The starting design is a nanobody against a TfoX N-terminal domain-containing protein from Lautropia, bound across several strands and their neighbouring loops. All structures and binding effects here, however plausible, are computed rather than measured.

Target: MLGRMAYDETLAQRIRERLAGIPSLREVKMFGGLSFMVDGHIVAFASRSGDMMVRCPPEDEERLLAEAGGTAQPARIGNRKQQQKTTGWITVRADALTEPVFDRWLDIALDYNQRP

Starting nanobody: QVQLQESGGGLVQAGGSLRLSCTTSGFTSSILAVSWFRQAPGEEREFVGAISLEIGLTDYADSVKGRFTISRDNAKNTFYLQMNSLKTEDTAVYYCAAALLTTDGDVDGGDYAYWGQGTQVTVSS

Predicted structure:
Amino acid sequence: MLGRMAYDETLAQRIRERLAGIPSLREVKMFGGLSFMVDGHIVAFASRSGDMMVRCPPEDEERLLAEAGGTAQPARIGNRKQQQKTTGWITVRADALTEPVFDRWLDIALDYNQRP
Amino acid sequence: QVQLQESGGGLVQAGGSLRLSCTTSGFTSSILAVSWFRQAPGEEREFVGAISLEIGLTDYADSVKGRFTISRDNAKNTFYLQMNSLKTEDTAVYYCAAALLTTDGDVDGGDYAYWGQGTQVTVSS
């Protein structure tokens, strides 16, 4: 009962349906959210707030955020001392998750995940 | 093989601080998260906080938010629990544990395959 509030089930279902058919797909509840893993790596995360975190190539992060026009921001990860450059994790705001935005970010995450 | 060993426990006055260490070895890519749990005498084991290995997300039990911080030093294969503003109700044996990805699972629900031996923290008034 515990990880406190459950992840946003509507978002989780959207991700689950989009990733359906991937044989290696695994779902792991963690940190109050639901992680979607493909080939042993997290590609997307449904948070309890309804924001979606997704993986992207770290070298493309700055460009992708600029193209997103405020609908996404760098994920805030790690300890409070992070003066790190890009991490390759993006948070897409719940109120910006229209179907095209949702599909685009998941395509980016899946494409990166498949790279050798 | 995967091993975890806690250290740094001891006696501290209420309001004080203490840093616990969890030294790890044998971790594989299947380890998703390292978590801290605690157990006071006669009570069930209680989740304290966790850090994901791939993402670096952290989460904490409501009872410790703002007072406890988990961090990692990859060079030393060590995870830390920094405990500030300690209260007598924080007295417990503290364990670190590792969550394994093999199937669908529930890190928040205590699906941990590997556990340390525990270190005692005693907070006096």
């Amino acid at each position: 009962m515990l990880g406190r509030m459950a992840y946003d089930e509507t978002l989780a279902q959207r991700i689950r349906e989009r990733l359906a058919g991937i044989p290696s797909l695994r779902e792991v509840k963690m940190f109050g959210g639901l992680s979607f893993m493909v080939d042993g790596h997290i590609v997307a995360f449904a948070s309890r707030s309804g924001d979606m975190m997704v993986r992207c190539p770290p070298e493309d992060e700055e460009r992708l955020l600029a193209e997103a026009g405020g609908t996404a921001q760098p994920a805030r990860i790690g300890n409070r001392k992070q003066q790190q450059k890009t991490t390759g994790w993006i948070t897409v705001r719940a109120d910006a998750l229209t179907e095209p935005v949702f599909d685009r970010w998941l395509d980016i995450a899946l494409d990166y995940n498949q790279r050798p | 093989q995967v091993q975890l060993q806690e250290s740094g426990g001891g006696l501290v006055q209420a309001g004080g601080s203490l840093r616990l260490s969890c030294t790890t070895s044998g971790f594989t890519s299947s380890i998703l998260a390292v978590s801290w749990f605690r157990q006071a005498p006669g009570e069930e084991r209680e989740f304290v906080g966790a850090i994901s290995l791939e993402i670096g997300l952290t989460d904490y039990a409501d009872s410790v938010k703002g007072r406890f911080t988990i961090s990692r030093d990859n060079a030393k294969n060590t995870f830390y629990l920094q405990m500030n503003s300690l209260k007598t109700e924080d007295t417990a044996v503290y364990y670190c544990a590792a969550a394994l990805l093999t199937t669908d699972g529930d890190v928040d629900g205590g699906d941990y395959a590997y556990w340390g031996q525990g270190t005692q923290v005693t907070v006096s008034s």

Numbering is sequential along each chain. CDR3 pairs its backbone with the target strand at Glu27 and Lys29, while Leu32 of CDR1 rests on target Val28, Met30 and Met37. CDR2 gathers around target Phe31, and its Glu54 hydrogen-bonds to target His41 and the Ile42 backbone.

The first mutant, Leu101Glu, changes a CDR3 leucine lying against target Met37 and Gly40. Its predicted binding parallels that of the parent sequence, the best design so far, which stays unchanged. A backbone hydrogen bond to target Arg26 replaces the packing, perhaps an even trade.

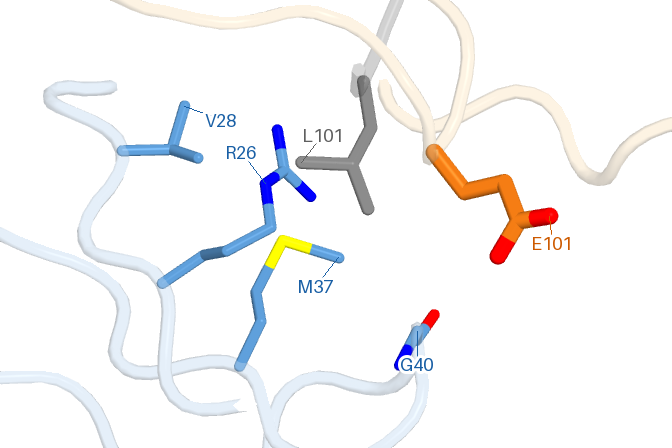
Leu101Glu beside target Arg26, Val28, Met37 and Gly40, with the old side chain gray, the new one orange and target residues blue. Dashes in these pictures mark polar contacts in a single prediction; the text counts only contacts that most of the models share.

Gly56Pro replaces a CDR2 glycine whose backbone bonds to that of target Gly78. With this mutation, the complex is predicted to form far more readily, and it is carried forward. Proline gives up the bond but nestles among target Met53, Ala75, Ile77, Thr87 and Trp89. Its ring probably fills a largely hydrophobic pocket while stiffening the loop.

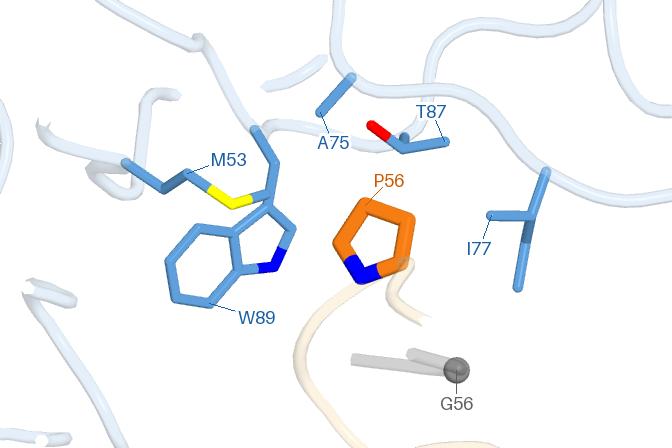
Gly56Pro with target Met53, Ala75, Ile77, Thr87 and Trp89.

Ile51Val and Thr103Asp come together, at a CDR2 residue touching target Ile77 and a CDR3 residue grazing target Arg26. As modelled, this mutant may well bind less tightly than the parent sequence. Val51 loses Ile77, while the Asp103 backbone bonds to Arg26. The lost packing could be responsible, though neither mutation is tested alone.

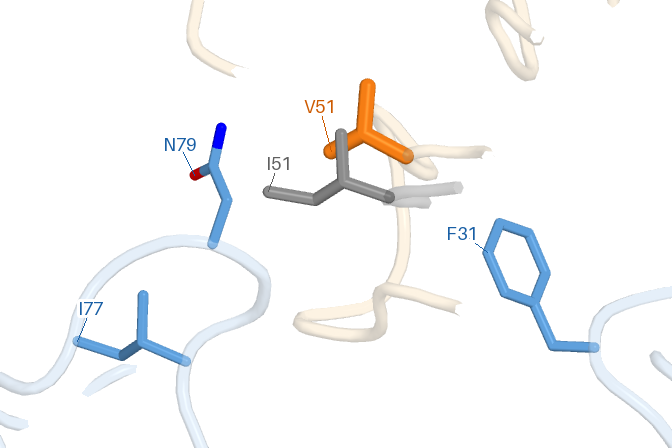
Ile51Val with target Phe31, Ile77 and Asn79.

Ala33Val enlarges a CDR1 side chain that meets target Phe31. Predicted binding is better than that of the parent sequence, so valine is kept. It still contacts Phe31, and neighbouring binder Leu32 regains target Met30. The extra methyl groups probably make this nonpolar patch fit more snugly.

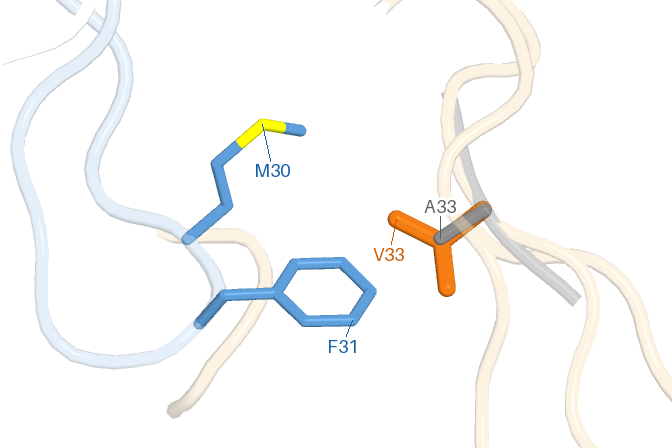
Ala33Val with target Met30 and Phe31.

Gly105Lys and Asp106Glu alter two CDR3 residues that meet target Lys29, the first backbone to backbone and the second through packing. This mutant is a weaker predicted hit than the parent sequence. Glu106 reaches the backbone of target Phe31 and Gly32, but Lys105 loses the bond to Lys29. Disturbed strand pairing is a plausible cause, although the two effects cannot be separated.

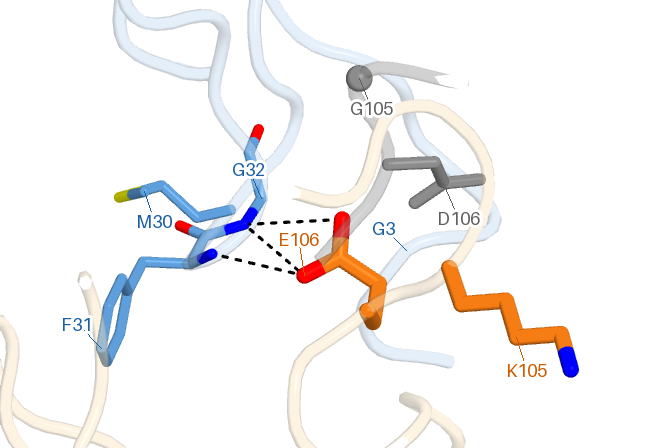
Gly105Lys and Asp106Glu near target Met30, Phe31 and Gly32, with the old binder laid onto the new pose.

Tyr112Val changes a CDR3 residue with no lasting target contact. The prediction is a regression from the parent sequence. Valine makes no steady contact either, and a bond from the binder's Arg72 backbone to target Gln82 disappears. The contacts offer no clear explanation.

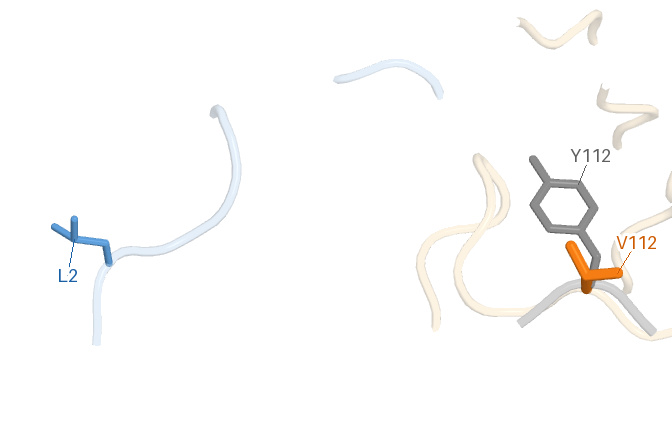
Tyr112Val with target Leu2.

Pro56Trp replaces the proline seated among target Met53, Ala75, Ile77, Thr87 and Trp89. In predicted binding it underperforms the parent sequence by a wide margin. Tryptophan retains only Ile77, suggesting that the indole is too large for the pocket.

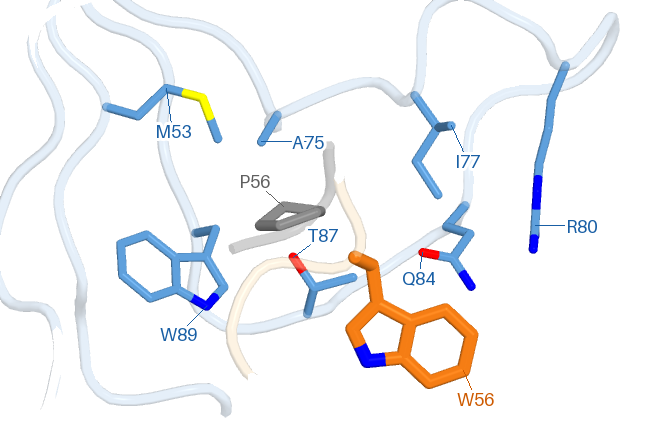
Pro56Trp with target residues including Met53, Ala75, Ile77, Thr87 and Trp89.

Pro56Leu puts an aliphatic side chain in place of the same pocket-bound proline. The complex is expected to form far less readily. Leucine recovers the backbone bond to target Gly78 but packs only against Ile77. Hydrophobicity alone seems insufficient without proline's compact shape and constrained backbone.

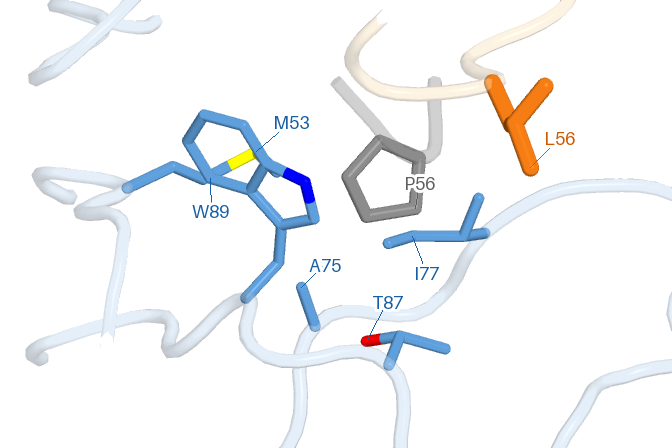
Pro56Leu with target Met53, Ala75, Ile77, Thr87 and Trp89.

Tyr112Thr returns to the CDR3 tyrosine that lacks a steady target partner. By prediction, it may well bind less tightly than the parent sequence. Threonine also stays off the target, while other CDR3 residues exchange packing on target Arg26 for polar contacts. Since valine also fell short, the tyrosine may support the loop's conformation.

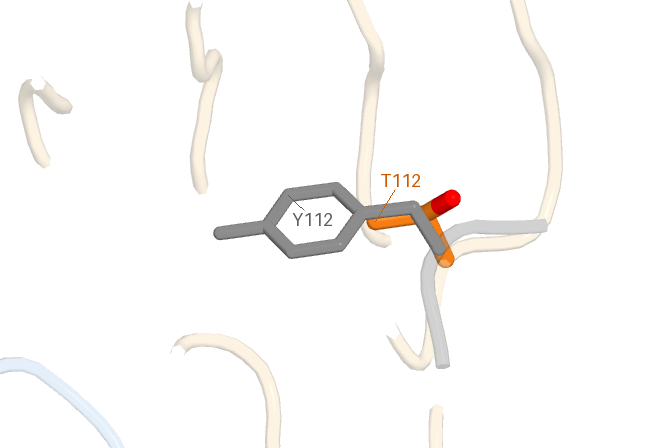
Tyr112Thr, with the old binder laid onto the new pose and no target residue near enough to draw.

Pro56Met and Asp106Phe change both the pocket proline and the aspartate lying against target Lys29. Computed binding is far worse than that of the parent sequence. The mutant cannot be placed reliably on the target, so its contacts are unknown. Losing proline is the likely cause, given the other substitutions there, but Phe106 may contribute.

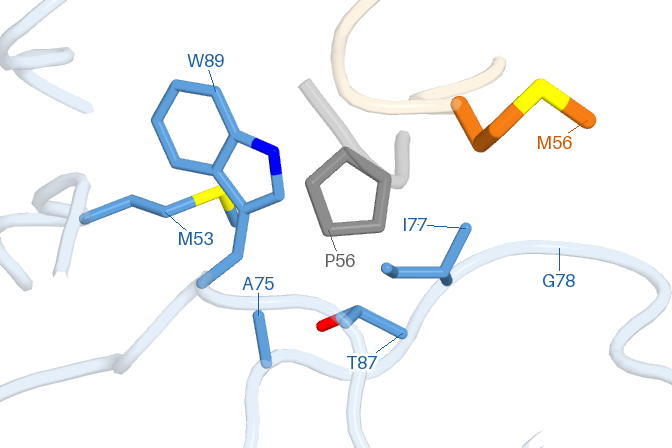
Pro56Met with target Met53, Ala75, Ile77, Gly78, Thr87 and Trp89.

Ser52Asp adds a charge to a CDR2 position touching target Phe31. The result is a far weaker predicted hit than the parent sequence. Aspartate still meets Phe31, but binder Glu54 loses its hold on target His41 and Ile42. A carboxylate probably suits this nonpolar surface poorly and may repel the nearby glutamate.

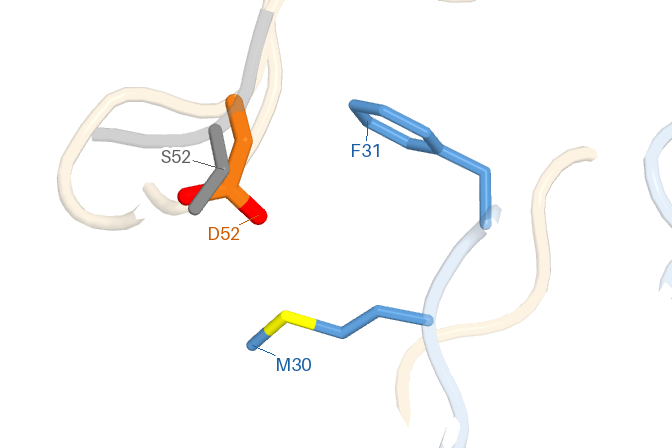
Ser52Asp with target Met30 and Phe31.

Gly105Phe replaces the glycine paired with the backbone of target Lys29. It is modelled as a large regression from the parent sequence. The hydrogen bond is gone, and the ring merely brushes target Lys29 and Met30. Lysine lost the same bond, so the pairing may need glycine's small size or backbone freedom.

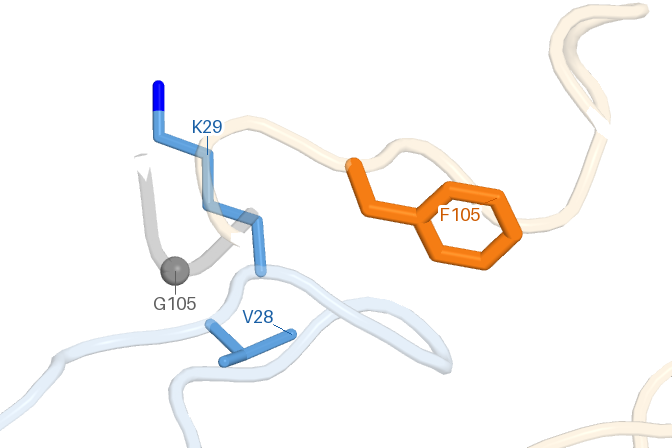
Gly105Phe near target Val28 and Lys29, with the old binder laid onto the new pose.

Thr58Ser removes a methyl group from a CDR2 residue resting on target Ile77. Its predicted binding falls short of the parent sequence's. Serine only skims target Ile77 and Phe31, which suggests that the methyl supplies useful packing.

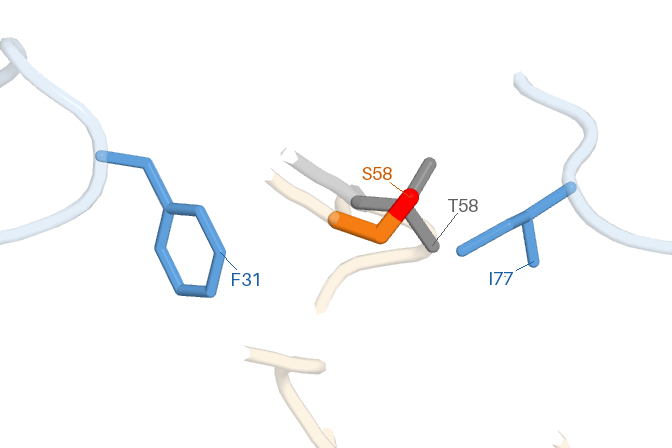
Thr58Ser with target Phe31 and Ile77.

Leu32Trp enlarges the CDR1 leucine that currently contacts target Met30. The complex is predicted to form far less readily. Tryptophan spreads over target Met30, Met37 and Ile42, but binder Glu54 again loses its bonds to His41 and Ile42. The ring probably crowds out a polar anchor worth more than the added packing.

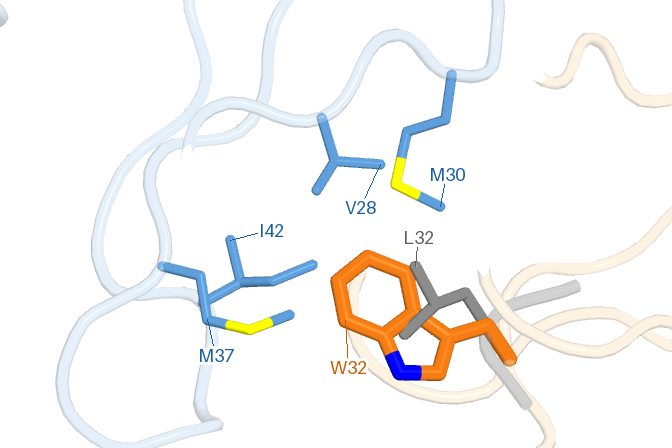
Leu32Trp with target Val28, Met30, Met37 and Ile42.

Ile51Tyr and Val107Tyr replace the isoleucine on target Ile77 and a CDR3 valine that touches target Met30 and pairs with the Lys29 backbone. As computed, this mutant may well bind less tightly than the parent sequence. Tyr51 hardly reaches Ile77, while Tyr107 keeps the backbone bond but shifts to target Val28. Either ring may be too bulky to preserve the original packing.

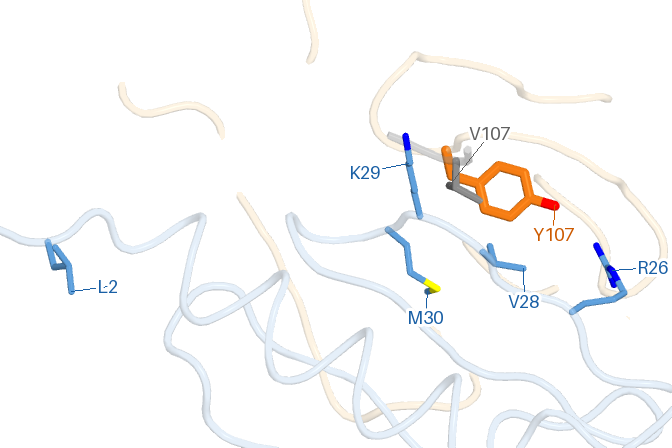
Val107Tyr with target Leu2, Arg26, Val28, Lys29 and Met30.

Leu101Lys and Asp104Ala both fall in CDR3, where the leucine now touches target Arg26, Val28 and Met37 and the aspartate has no stable partner. Predicted binding is better than that of the parent sequence, and both are kept. Lys101 holds on to Met37 and bonds to the backbone of target Gly40, while the backbones of both new residues bond to Arg26. Binder Leu32 also packs more widely. Lysine's nonpolar stem and polar tip may suit this spot, but the credit belongs to the pair.

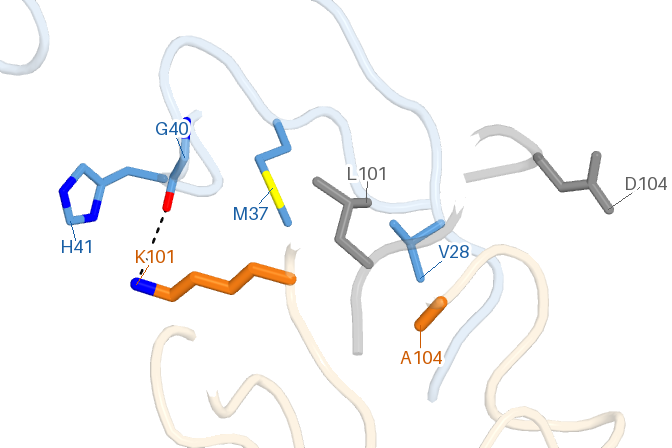
Leu101Lys and Asp104Ala near target Val28, Met37, Gly40 and His41, with the old binder laid onto the new pose.

The best design of the series therefore carries Ala33Val, Gly56Pro, Leu101Lys and Asp104Ala. It is predicted to bind far better than the start, with a confidently modelled interface.

Final nanobody: QVQLQESGGGLVQAGGSLRLSCTTSGFTSSILVVSWFRQAPGEEREFVGAISLEIPLTDYADSVKGRFTISRDNAKNTFYLQMNSLKTEDTAVYYCAAALKTTAGDVDGGDYAYWGQGTQVTVSS

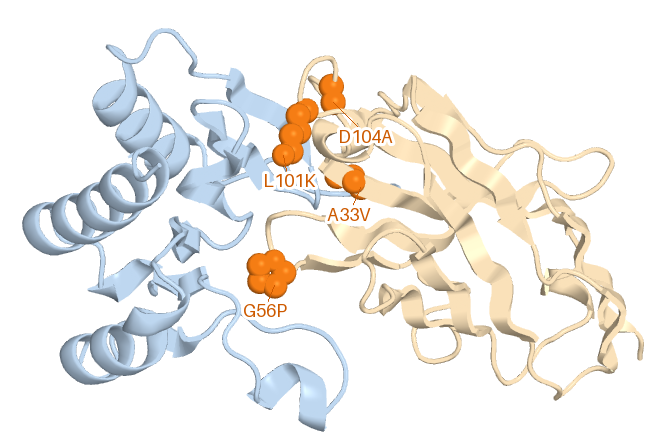
The whole final complex, with the target pale blue, the binder pale orange and side chains that differ from the start as orange spheres.

Against this target, the predictions favor proline at binder position 56 above all, in the pocket lined by target Met53, Ile77 and Trp89, with binder Ile51 and Thr58 flanking Ile77. The patch around target Met30 and Phe31 suits moderate aliphatic side chains, such as binder Leu32 and Val33, and a small neutral residue at 52, leaving Glu54 free to bond to target His41 and Ile42. In CDR3, they favor Gly105 and Val107 pairing with the target's Lys29 backbone, Lys101 together with Ala104, and a retained Tyr112. They argue against replacing Pro56, adding bulk at 32 or 105, placing an acid at 52 or trimming Thr58.